Student: The target is the carbapenem-hydrolyzing beta-lactamase BlaB-1, with this sequence: MSVTSKLTTLTLTLGMISGVSAADGFDPTKPVMTELKDGVYQYSQFFYNSLVVVTDEGVIITDPSGEARSKMMRKEINKLTDALVKKVIYSHDHFDHSRGGQIFKDEGAEFITQEKCTELMSRDLENRVVQPDTTYQDSYSIKLGDKQVDLHYYGPNDGDCMSIIHMPTDNVLMGVDWHLPGYVNEPYRLTAHNYVAILNTFERVLNELEFDTVLSGHMPASSPEAFKEDYRFNKALFDAVWEGMQKGKTTEELKNTVKLPEFSHWRGYEENLPAHIERMSYSIWHGN

The starting design is an 81-residue minibinder: DNMAQFMAQMRQVAREEGFDVSLLENPSLGDFMDAVDKALAQLNGDELDPDSPEDRAALLRQAMKNYQEEMERRRRRREGR

Where do they meet?

Tutor: The binder's first two helices cover an aromatic patch formed by target Phe46, Phe47 and Tyr48, and the second continues past target Ala68. Around this core, binder Asp34 pairs with target Arg99 and Arg128, Asp46 with target Lys71, Asp51 with target Lys79, and Arg56 with target Asp27. All the structures here, and every gain, loss or tie, are computed rather than measured. Each candidate is compared with the template, the best design so far.

Student: What happens with binder Asp34 to Lys and Asp51 to Leu?

Tutor: Predicted binding is much weaker, and the calculation cannot place the binder reliably. Both aspartates formed salt bridges. Lysine would plausibly be repelled by the target arginines, and leucine cannot pair with target Lys79, but their separate costs are unknown. The starting design remains the template.

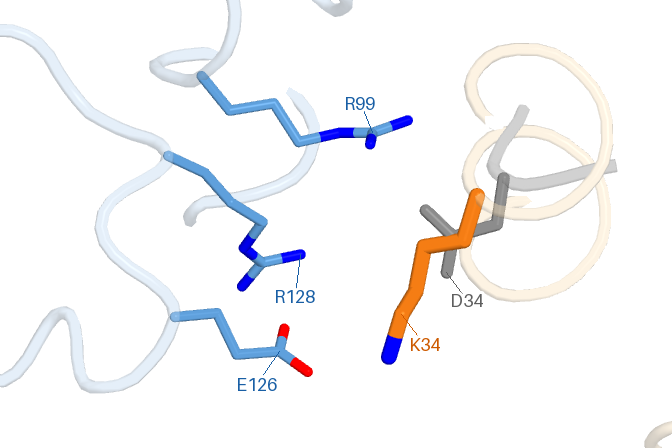
Binder Asp34 to Lys with target Arg99, Glu126 and Arg128; in close-ups the old side chain is gray, the new one orange and the target's residues blue. In every panel, a dashed line is a polar contact in that particular model; the discussion ignores those that don't recur across predictions.

Student: And Gln5 to Glu with Leu29 to Val?

Tutor: The calculation disfavors the pair, so it is dropped. Binder Leu29 rests against target Phe47 and Tyr48, whereas the shorter valine reaches only Tyr48. The binder moves, and its Met33 loses target Tyr48. Position 5 only grazes the target either way, so poorer aromatic packing is the likelier cause.

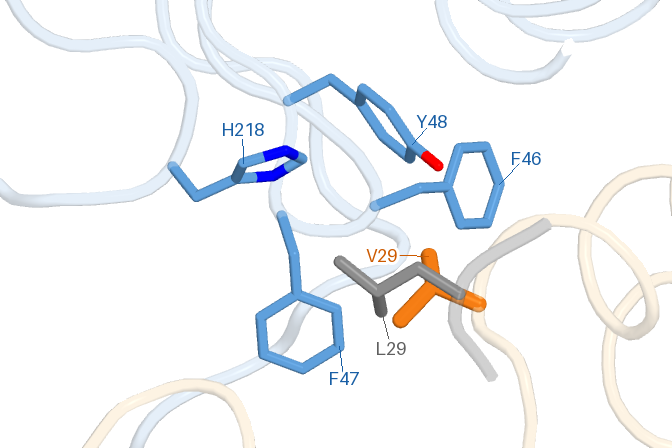
Binder Leu29 to Val with target Phe46, Phe47, Tyr48 and His218.

Student: What about Leu40 to Tyr, in the second helix?

Tutor: Computed binding goes up sharply, and this becomes the template. Leucine touches only target Ala68, while tyrosine also lies against target Lys71 and Met72. Its broad ring probably covers nonpolar surface that leucine leaves exposed. As the binder resettles, its Met33 also meets target Arg69.

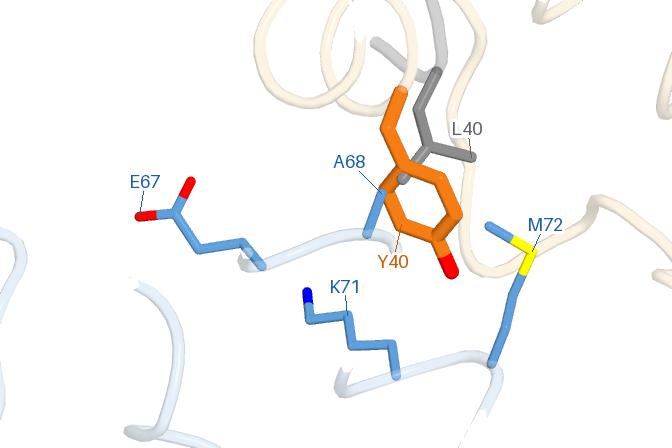
Binder Leu40 to Tyr with target Glu67, Ala68, Lys71 and Met72.

Student: How does Val36 to Arg fare?

Tutor: It underperforms in silico and is not kept. Both side chains touch target Phe46, but arginine brings length and charge to a nonpolar spot. The binder repositions, its Leu29 losing target Phe47 and its Met33 losing target Phe46. New contacts elsewhere apparently fail to compensate.

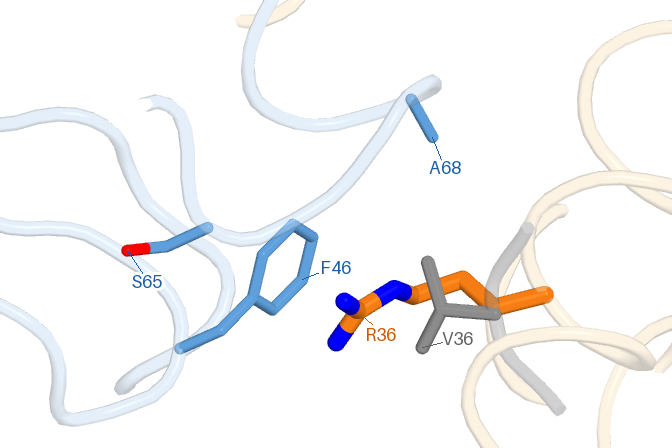
Binder Val36 to Arg with target Phe46, Ser65 and Ala68.

Student: And Gln5 to Arg, in the first helix?

Tutor: Predicted binding is about the same, so the template stays. Glutamine brushes target Asp24, Gly25 and Phe26, and arginine forms a salt bridge with Asp24. A charge pair at the rim may add little because water competes for both partners.

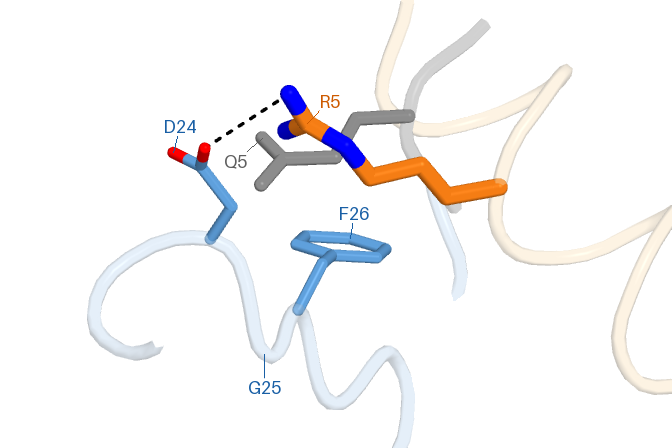
Binder Gln5 to Arg with target Asp24, Gly25 and Phe26.

Student: What comes of Glu16 to Lys with Leu29 to Ile?

Tutor: Computed binding goes down, and neither is kept. Binder Lys16 only skims target Met16. Isoleucine retains target Phe47 and Tyr48, yet the binder shifts, its Asn26 leaving target Tyr188 and its Met33 leaving target Arg69. Like valine, isoleucine branches near the backbone and may fit this helix less well, though neither is tested alone.

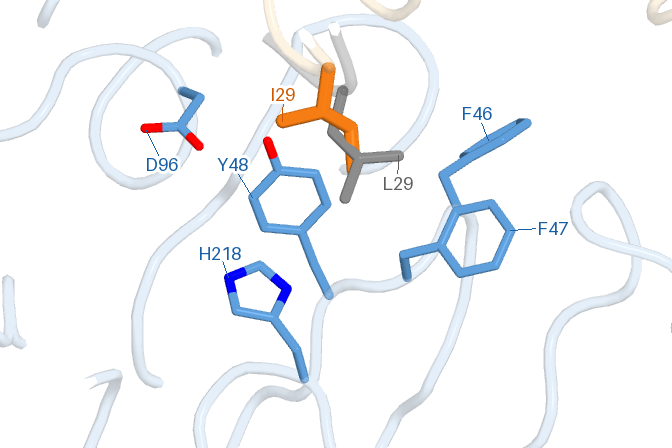
Binder Leu29 to Ile with target Phe46, Phe47, Tyr48, Asp96 and His218.

Student: Suppose Met33 goes to Trp and Leu48 to Glu?

Tutor: The pair is strongly disfavored by the calculation and discarded. Tryptophan touches target Phe46, Phe47 and Tyr48, but binder Leu29 loses its aromatic partners and binder Asp37 its salt bridge to target Arg128. The bulky ring may crowd its neighbors out. Position 48 also loses a backbone hydrogen bond to target Lys75, so either change could contribute.

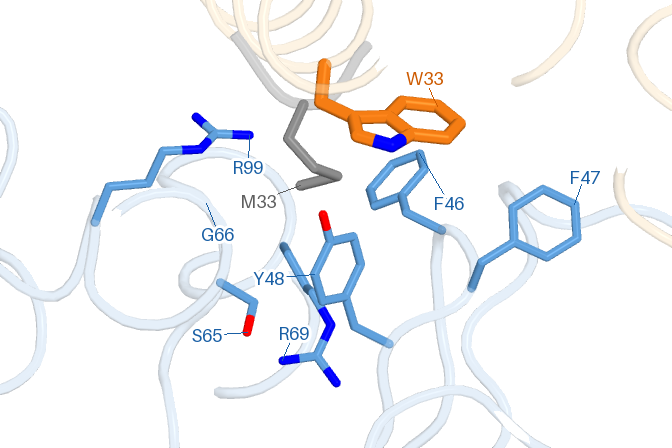
Binder Met33 to Trp with target Phe46, Phe47, Tyr48, Ser65, Gly66, Arg69 and Arg99.

Student: What does Arg61 to Met do, in the third helix?

Tutor: The calculation finds little difference, and the template stands. Arginine has no lasting partner in this template, while methionine lies against target Lys6 and Leu7. Other contacts appear, but binder Met33 loses target Arg69, so gains and losses may cancel.

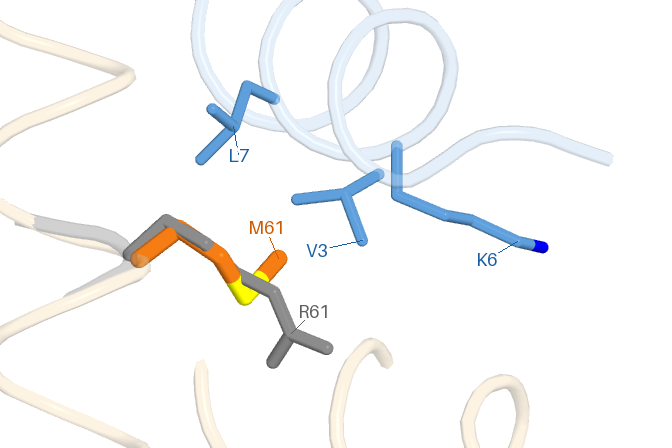
Binder Arg61 to Met with target Val3, Lys6 and Leu7.

Student: And Arg56 to Glu?

Tutor: Predicted binding is far weaker, so arginine stays. It pairs with target Asp27 and leans on target Thr29 and Lys30. Glutamate keeps only Lys30 and puts negative charge beside Asp27, and the binder is displaced. Trading attraction for repulsion is the likely cause.

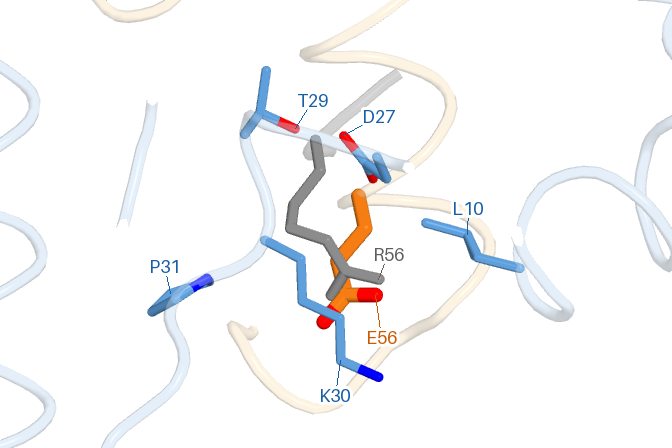
Binder Arg56 to Glu with target Leu10, Asp27, Thr29, Lys30 and Pro31.

Student: How about Tyr40 to Val?

Tutor: It underperforms badly in silico, and tyrosine is retained. Valine touches target Ala68 but gives up Lys71 and Met72, and the binder moves. Leucine has the same limited contact, which suggests that this position needs reach as well as nonpolar character.

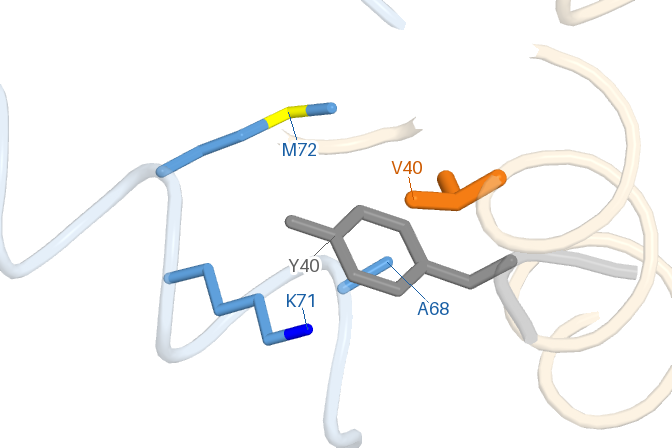
Binder Tyr40 to Val with target Ala68, Lys71 and Met72.

Student: What of Asp55 to Tyr with Arg61 to Asp?

Tutor: Computed binding falls, and both are set aside. Neither position holds on to the target before or after. The binder shifts and its Asp37 leaves target Gly66, but the contacts offer no clear explanation.

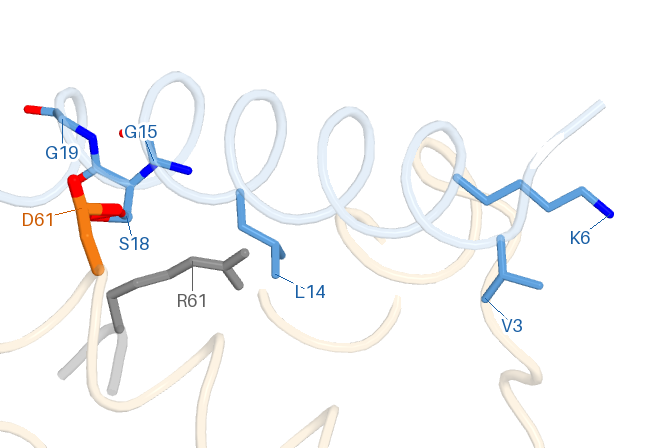
Binder Arg61 to Asp with target Val3, Lys6, Leu14, Gly15, Ser18 and Gly19.

Student: And Asp46 to Asn with Leu60 to Ile?

Tutor: The calculation disfavors them, leaving the template as it is. Asparagine keeps the backbone hydrogen bond to target Lys75 but, being neutral, loses the salt bridge to target Lys71. Isoleucine touches target Thr29 as leucine does. The missing charge is the more obvious suspect, though the binder also moves and neither change is isolated.

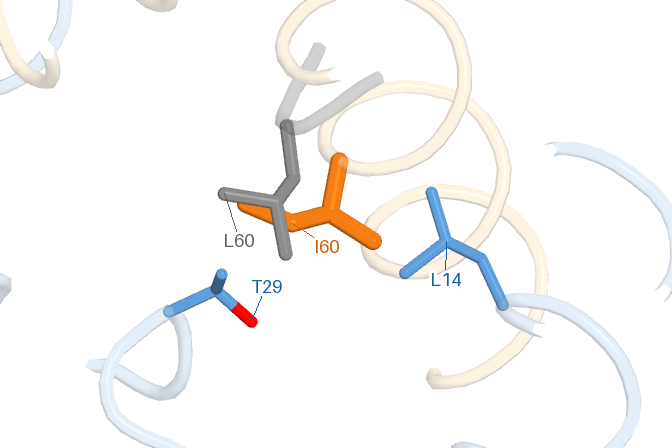
Binder Leu60 to Ile with target Leu14 and Thr29.

Student: What happens with Met3 to Phe?

Tutor: Computed binding is essentially level, so methionine stays. Either side chain sits against target Phe47. With a shift, binder Asn2 and Phe32 also reach that ring, while binder Met33 loses target Arg69. Both nonpolar shapes seem acceptable here.

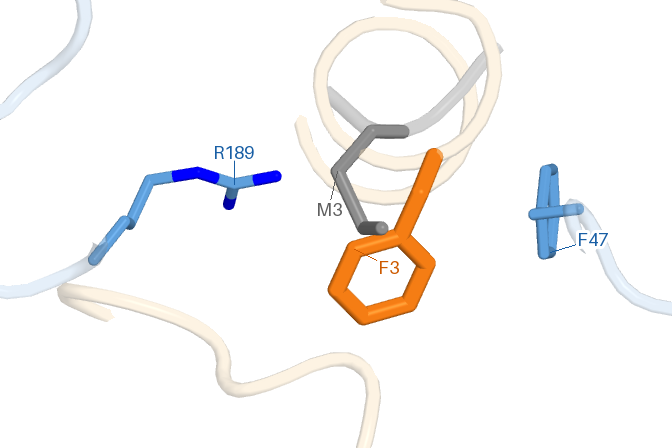
Binder Met3 to Phe with target Phe47 and Arg189.

Student: And Arg61 to Tyr with Glu69 to Gln?

Tutor: This candidate outperforms the template in silico and replaces it. Tyrosine meets target Leu10, where arginine has no stable partner, and binder position 69 stays off the target. The backbone of binder Gly30 gains a hydrogen bond to target Tyr48, while that of binder Asp46 loses one to target Lys75. The ring may help, but methionine also adds contacts there without benefit, so credit belongs to the pair.

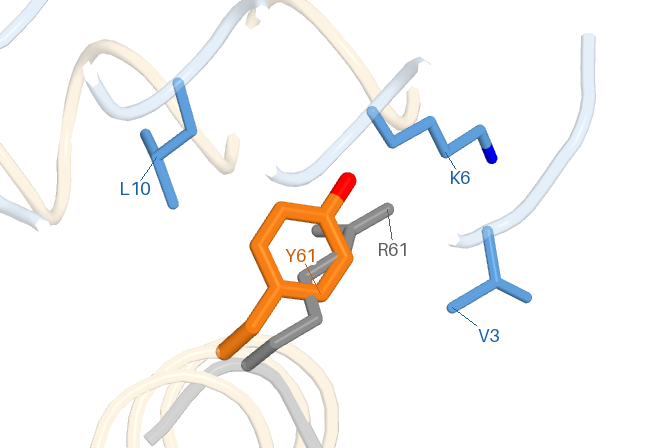
Binder Arg61 to Tyr with target Val3, Lys6 and Leu10.

Student: What about Pro27 to Phe with Pro50 to Val, both in loops?

Tutor: Predicted binding is stronger, and both are carried forward. Position 27 goes from grazing target Tyr188 and Arg189 to a backbone hydrogen bond with Tyr188. Val50 keeps target Pro31 and Met72 but leaves Lys75, and binder Leu59 now reaches target Met72, although the new bond from binder Gly30 disappears. Removing rigid prolines may let the loops settle better, but the two effects cannot be separated.

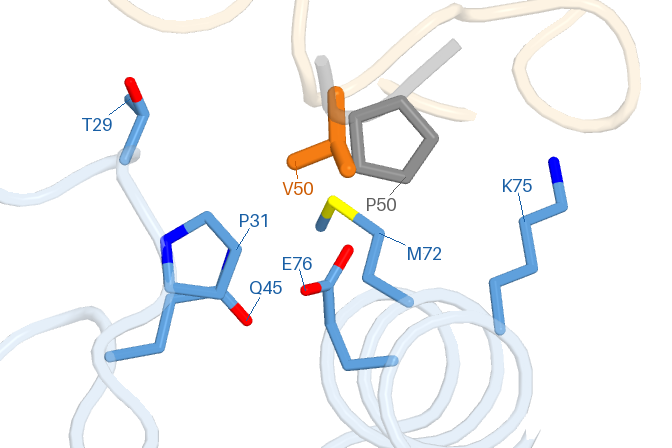
Binder Pro50 to Val with target Thr29, Pro31, Gln45, Met72, Lys75 and Glu76.

Student: Which design is best overall?

Tutor: That one, carrying Phe27, Tyr40, Val50, Tyr61 and Gln69. Its interface is confidently modelled, and predicted binding is far stronger than at the start. Its sequence is: DNMAQFMAQMRQVAREEGFDVSLLENFSLGDFMDAVDKAYAQLNGDELDVDSPEDRAALLYQAMKNYQQEMERRRRRREGR

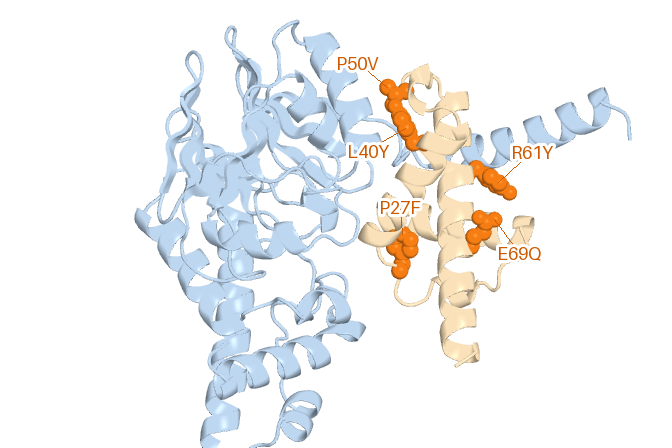
The final complex, with the target pale blue, the binder pale orange and side chains that differ from the start as orange spheres.

Student: So what does this target want from a binder?

Tutor: The predictions favor nonpolar cover for target Phe46, Phe47 and Tyr48, supplied by binder Met3, Phe6, Leu29, Met33 and Val36. The clearest gain comes from tyrosine at binder position 40, spanning target Ala68, Lys71 and Met72.

They also favor matching charges: binder Arg56 against target Asp27 and, on less direct evidence, binder Asp34, Asp46 and Asp51 against target Arg128, Lys71 and Lys79. Tyr61 with Gln69, and Phe27 with Val50, are supported only as pairs.

The calculation argues against a small side chain at binder position 40, arginine at 36 and negative charge at 56. More tentatively, it disfavors valine or isoleucine at 29, tryptophan at 33 and removing those aspartates. Extra contacts at the rim bring no predicted gain on their own.